# Designing a nanobody against a bacterial helical backbone metal receptor

The target is a bacterial helical backbone metal receptor, possibly a single domain of it.

Target sequence: KENLITPNPKLRACYLIWKDPYMTVGADTFIHDMLSHCGFENVFGNQLRYPVITVDDIRKANPSHLFLSSEPYPFSEKHIEALQKEFPITNIQFV

Starting nanobody, numbered sequentially along the chain: EVQLVESGGGLVQAGGSLRLSCVASGITLSSILMAWYRQPPGNERDWVATIVSDYTKYADSVKGRFTVSRDNAKNTLYLQMNSLEPEDTATYYCWDFDRQIWGQGTLVTVSS

Predicted starting complex, target first:
């Protein structure tokens, strides 16, 4: 076995680095690699660089986790509150 | 080794203009997420502007006066600063998001 226990690959994440528009991270970013090492599948890992996405794109991708960066966009508690309304059962955290 | 080196800072009168440069070595600036920050004397570092792919975004305090751009042929990120005010006095840093590295900074002083 390559790893005796690996994190469950079912933990699906979207990592947001920007708002207006929302931007996420693709497969060729250090954040994508970090997500993989932490046991998350990047739901936008089939794209490259920093794609622009909509709330509908996130909804269709249906991540269990939504991570908000503190840089370069200064996401705050008001942004979590707004996103939680759109994604009531999603785990939304700062990173 | 990856490094970012800012230049173009100096003393300028209020209302004047400066263009800052950030030259990358050890990477290509085809890295699509770069930003400018500034640290006023005795204060915390503040976000100024970001360029992400074809998108730019600016802090409210500089919107309409500052423009970020890049020249891939010269591997250089620029910050064009117009209509400078004394409140723009700070050390300006460029930042590469992918690698989480900062330049050494270039000092801009705006006199009234």
């Amino acid at each position: 076995k390559e790893n005796l226990i690996t994190p469950n690959p079912k933990l699906r994440a979207c990592y947001l680095i920007w708002k207006d528009p929302y931007m996420t991270v693709g497969a060729d970013t250090f954040i994508h690699d970090m997500l993989s090492h932490c046991g998350f599948e990047n739901v936008f890992g089939n794209q490259l660089r920093y794609p622009v996405i909509t709330v509908d794109d996130i909804r269709k991708a249906n991540p269990s986790h939504l991570f908000l960066s503190s840089e370069p966009y200064p996401f705050s508690e008001k942004h979590i509150e707004a996103l939680q309304k759109e994604f009531p059962i999603t785990n939304i955290q700062f990173v | 080794e990856v490094q970012l080196v800012e230049s173009g800072g100096g003393l300028v009168q209020a209302g004047g203009s400066l263009r800052l440069s950030c030259v990358a070595s050890g990477i290509t600036l085809s890295s699509i997420l770069m930003a400018w920050y500034r640290q006023p004397p005795g204060n915390e570092r503040d976000w100024v502007a970001t360029i992400v792919s074809d998108y730019t975004k600016y802090a409210d305090s500089v919107k309409g006066r500052f423009t970020v751009s890049r020249d891939n042929a010269k591997n250089t990120l620029y910050l064009q600063m117009n209509s400078l005010e004394p409140e723009d006095t700070a050390t300006y840093y460029c930042w590469d998001f992918d690698r989480q590295i900062w330049g050494q900074g270039t000092l801009v002083t705006v006199s009234s």

All structures and all shifts in binding described here are computed predictions, and none has been checked by measurement.

## The loops around target R49 and Y50

What happens when the starting nanobody, the first baseline, receives S31G/D98Y?

Result: Predicted affinity falls. In the baseline, binder S31 in CDR1 only grazes target R49, while D98 in CDR3 forms a salt bridge with R49 and both hydrogen-bonds to and rests against target Y50. Tyrosine cannot supply that negative charge, a plausible cause, though the model finds no reliable placement for this design.

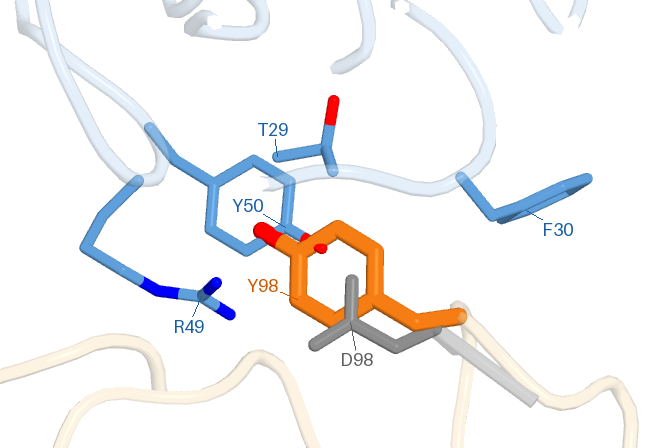
D98Y overlaid on the baseline pose near target R49 and Y50, with the old side chain gray, the new one orange and target residues blue. Each close-up shows one of several predicted models, with close polar atoms joined by dashes; some don't hold up in repeat predictions, and the text doesn't count them.

How does S31Y/I32Q/D98I fare?

Result: The calculation disfavors it. Binder S31 and I32 make only marginal contact with target R49, whereas isoleucine at 98 gives up both the charge and the hydrogen-bonding ability of aspartate. That loss seems the likeliest explanation, but the binding mode is uncertain and the changes cannot be separated.

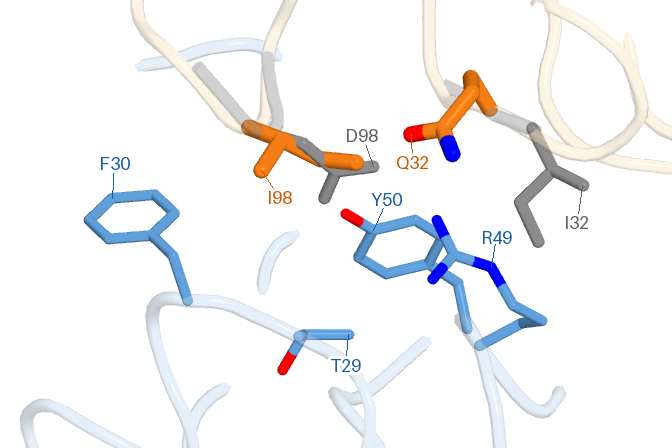
D98I and I32Q overlaid on the baseline pose, with target T29, F30, R49 and Y50.

What does Y55S/F97L do?

Result: This pair is expected to reduce affinity. Binder Y55 in CDR2 lies against target P21, M23 and V52, and F97 in CDR3 sits among target I17, I31, Y50, E71 and P72. Smaller side chains probably cover these largely nonpolar surfaces less well, although no dependable pose emerges to confirm it.

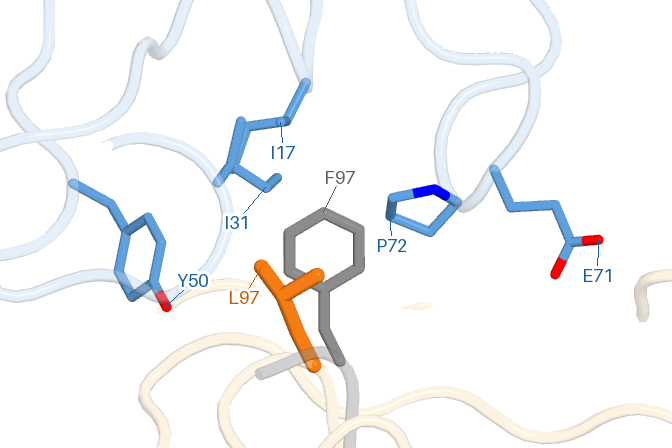
F97L among target I17, I31, Y50, E71 and P72.

And L33K/Y55I?

Result: By the model, the design is less likely to bind. Binder L33 in CDR1 rests on the rings of target Y50 and P72, where a charged lysine may be poorly accommodated, and isoleucine at 55 lacks the broad face of tyrosine. Both explanations are inferences, since the design cannot be placed with confidence.

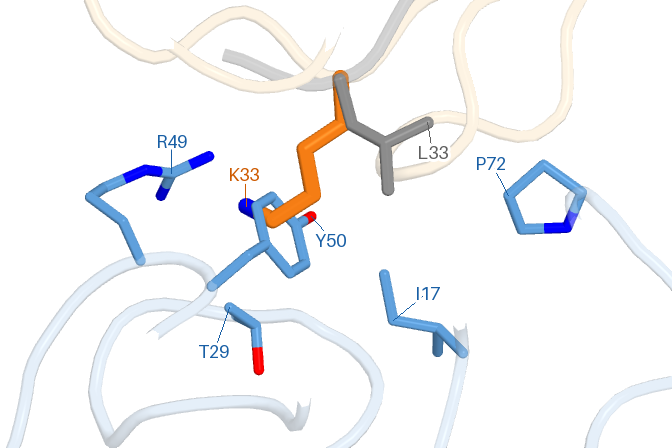
L33K overlaid on the baseline pose near target R49, Y50 and P72.

## CDR2 and its neighbors along target W18, M23 and Y50

What is the effect of V52I/K57R/F97Y?

Result: Predicted affinity rises, and this design becomes the baseline. In CDR2, the larger I52 keeps valine's contacts with target M23 and Y50 and adds W18. R57 retains target W18 and Y73 and reaches P74, while binder Y55 also gains W18. Y97 holds target I31 and picks up F30 but loses I17, Y50, E71 and P72. Fuller coverage around W18 may explain the gain, though no single change can be credited.

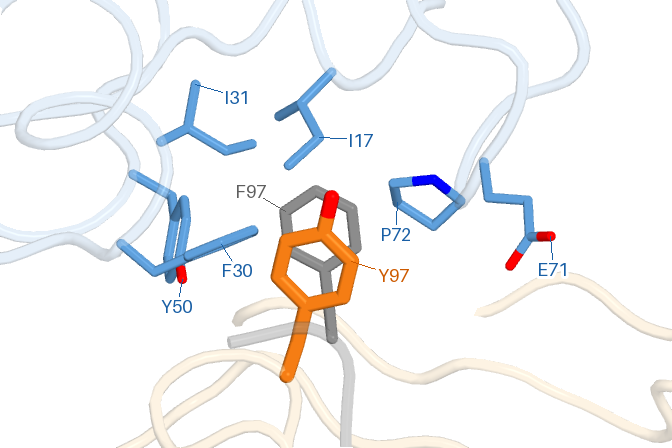
F97Y with target I17, F30, I31, Y50, E71 and P72.

Where does S30Y/T50Y/D98I lead?

Result: It is far inferior by the score. Binder S30 in CDR1 only brushes target R49, but binder T50 in CDR2 sits against target W18, where a bulky tyrosine might not fit. D98I again removes the salt bridge to R49. Either could be responsible, and the model gives no trustworthy arrangement to decide between them.

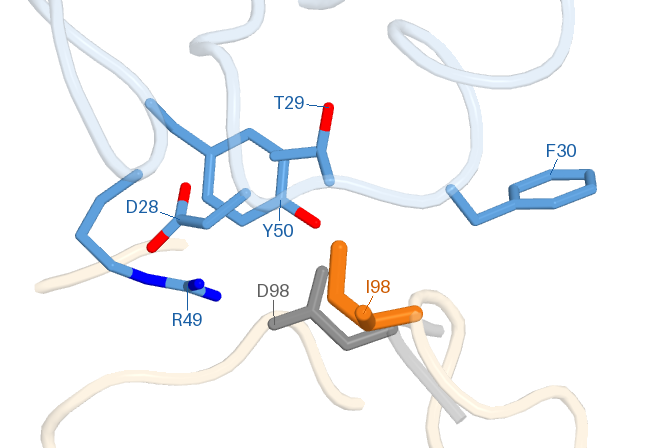
D98I overlaid on the baseline pose near target T29, F30, R49 and Y50.

What comes of S31G/S53Y?

Result: The pair is expected to enhance affinity greatly and is carried into the new baseline. G31 makes a backbone hydrogen bond to target R49, which serine hardly reached; glycine's flexibility may allow the closer approach. In CDR2, S53 only skimmed target M23, whereas Y53 lies against M23 and Y50 and hydrogen-bonds to the Y50 backbone. Binder Y97 also gains contact with target Y50. Glycine featured in the first design too, where the accompanying loss of D98 may have masked any benefit.

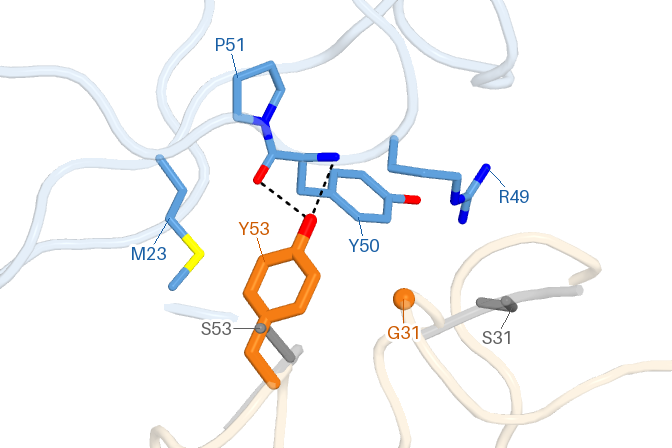
S53Y and S31G beside target M23, R49, Y50 and P51.

How does G31S/Y53R compare with this baseline?

Result: Predicted affinity drops. With serine back at 31, the backbone hydrogen bond to target R49 disappears and no steady contact replaces it. R53 still touches target M23 and bonds to the Y50 backbone, but trades packing against Y50 for target V52. The lost bond, the lost ring contact or both could account for the decline.

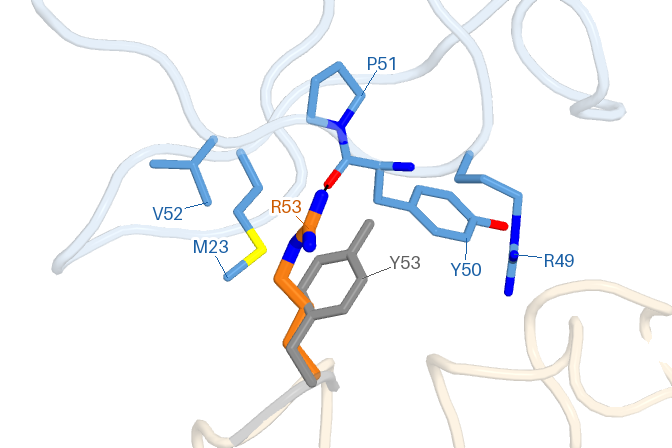
Y53R beside target M23, R49, Y50, P51 and V52.

What about I52V/Y53G?

Result: The calculation strongly disfavors this design. Binder V52 touches the same target residues as isoleucine, W18, M23 and Y50, while G53 has no lasting contact at all. CDR3 shifts too: Y97 leaves target F30 for I17 and a hydrogen bond to the E71 backbone, and D98 loses its R49 salt bridge and its packing against Y50. The contacts point mainly to the missing ring at 53, which may help steady the wider interface.

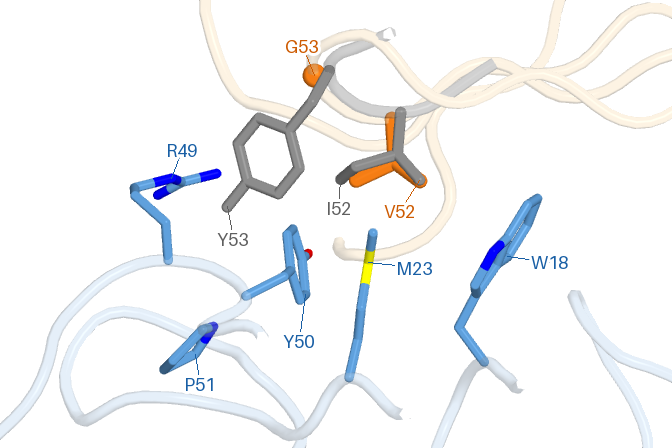
I52V and Y53G near target W18, M23, R49 and Y50.

## The polar groups and rings of CDR2 and CDR3

What follows from Y55F/D98N?

Result: The design is inferior by the score. Binder F55 preserves tyrosine's contacts with target W18, P21 and M23. N98, similar in shape to aspartate but neutral, leaves target R49 and Y50 to touch T29 and hydrogen-bond to the F30 backbone. This suggests that the charge at 58's CDR3 counterpart, position 98, matters, though a cost from losing the Y55 hydroxyl cannot be excluded.

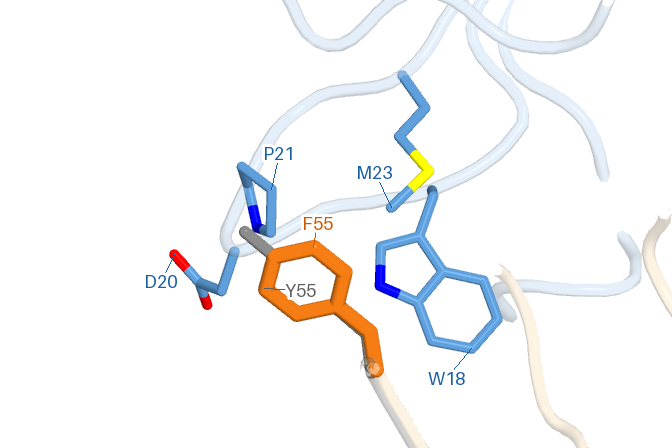
Y55F beside target W18, D20, P21 and M23.

How does the model judge R57A/D98Y?

Result: Predicted affinity falls sharply. Alanine is too short to follow binder R57 across target W18, Y73 and P74, and tyrosine at 98 forfeits the charge pairing with target R49. Weakening two separate patches at once probably explains the drop, but the new contacts cannot be reliably modelled.

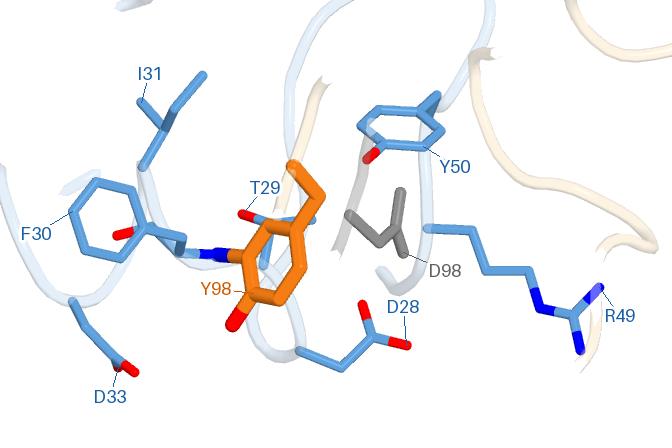
D98Y near target T29, F30, R49 and Y50.

What does T50V/I52M bring?

Result: The model rates it much less likely to bind. Binder T50 and I52 both touch target W18, and I52 also meets target M23 and Y50. Valine replaces threonine's hydroxyl with a methyl group, and methionine is longer and more flexible than isoleucine. The design has no settled pose, and the contacts do not explain why such modest changes cost so much.

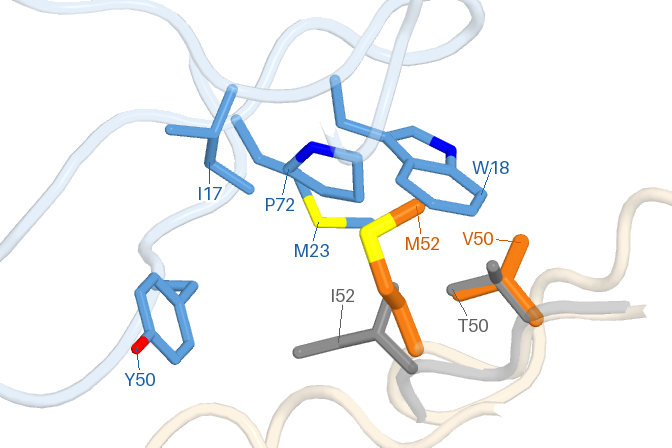
I52M and T50V overlaid on the baseline pose near target W18, M23 and Y50.

How does Y53F/Y55M turn out?

Result: It is expected to reduce affinity substantially. F53 keeps the ring that lay against target M23 and Y50, but has no side-chain group to donate a hydrogen bond. M55 puts a flexible chain where a flat ring covered target W18, P21 and M23. With the binding geometry unresolved, either loss may be the larger one.

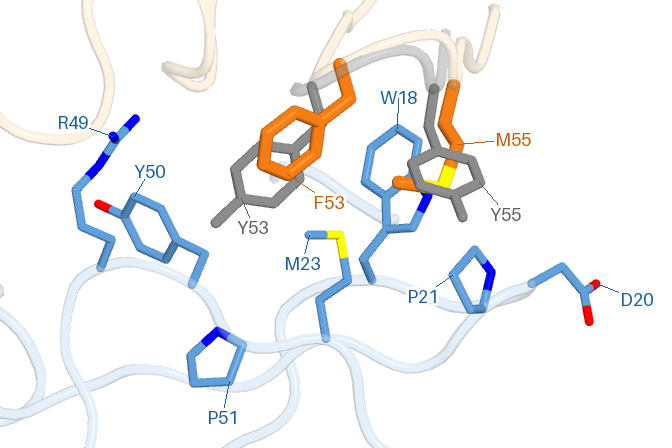
Y55M and Y53F near target W18, P21, M23 and Y50.

What happens with R57L/Y97R?

Result: This design is strongly disfavored by the calculation. Leucine lacks the reach and flat guanidinium group that binder R57 presents to target W18, Y73 and P74. Arginine at 97 brings a charge to where tyrosine met the largely nonpolar target F30, I31, Y50 and P72. Both seem poor matches, although the model cannot position the design convincingly.

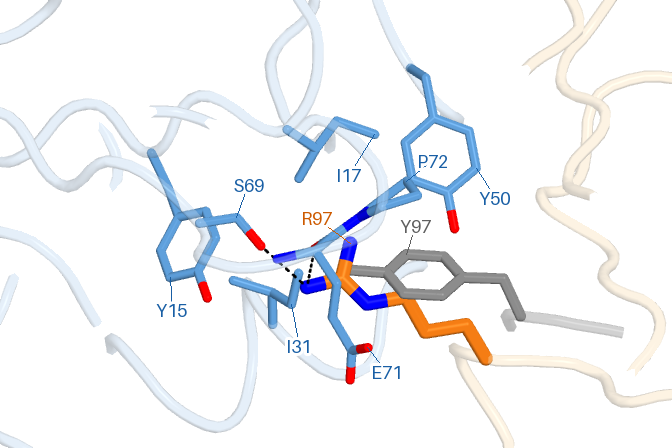
Y97R near target I17, I31, Y50, E71 and P72.

## The surface around target Y50 and P72

What is the outcome of L33I/Y97W?

Result: The design is superior by the score and takes over as the baseline. Binder L33 touched only target P72 in the preceding baseline, while I33 touches Y50 as well. W97 keeps target I31, Y50 and P72 and exchanges F30 for E71. The broad indole and the branched isoleucine may together fill this surface more snugly, but their contributions are not separated.

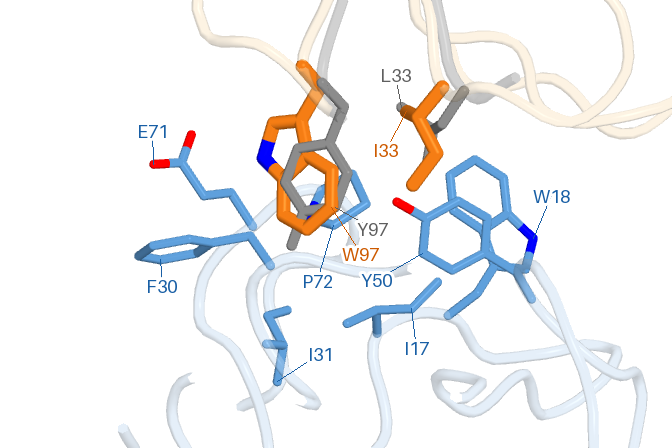
Y97W and L33I among target F30, I31, Y50, E71 and P72.

And what of G31N/I33L/Y53L?

Result: Predicted affinity falls steeply. Binder N31 leans on target R49 without glycine's backbone hydrogen bond. L53 retains target M23 but loses both packing and hydrogen bonding with Y50, as does binder D98. New contacts from binder I32 to target R49, W97 to I17 and D98 to T29 evidently do not compensate. Since L33 touches the same residues as isoleucine did, positions 31 and 53 are the likelier causes.

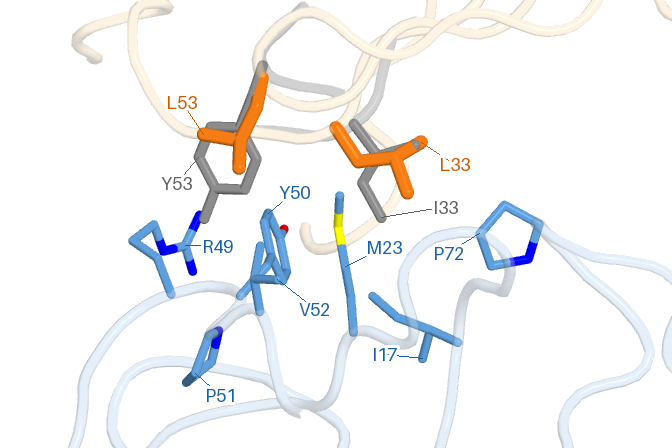
Y53L and I33L near target M23, R49, Y50 and P72.

## The whole interface

The best design overall is the baseline reached with L33I/Y97W, which differs from the start by S31G/L33I/V52I/S53Y/K57R/F97W. Its predicted affinity is far higher than the starting nanobody's, and its interface is modelled with confidence.

Final sequence: EVQLVESGGGLVQAGGSLRLSCVASGITLSGIIMAWYRQPPGNERDWVATIIYDYTRYADSVKGRFTVSRDNAKNTLYLQMNSLEPEDTATYYCWDWDRQIWGQGTLVTVSS

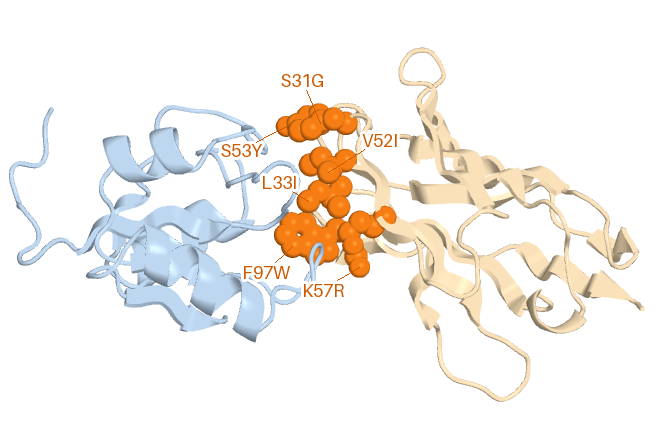
The final complex, with the target pale blue, the binder pale orange and side chains that differ from the start as orange spheres.

What does this target want from a binder?

The predictions favor surrounding target Y50 while holding its neighbor R49. That means aspartate at binder position 98 for the salt bridge and hydrogen bond, glycine at 31 for a backbone bond to R49, and tyrosine at 53 to cover target M23 and Y50 and bond to the Y50 backbone. Against target Y50 and P72, they favor an aliphatic residue at 33 and a large aromatic at 97, with isoleucine and tryptophan the best pair tried.

Around target W18, the model prefers binder T50, a branched isoleucine at 52 and a tyrosine at 55 that also covers target P21 and M23. It likes a long arginine at 57, which in the final design spans target W18, Y73 and P74 and hydrogen-bonds to the P72 backbone.

The calculations argue against removing the charge at 98, replacing the tyrosines at 53 and 55, substituting T50, shortening 57, or putting a positive charge at 33 or 97. Because every design combined several changes, these preferences are inferred from combinations and are less certain for any single residue.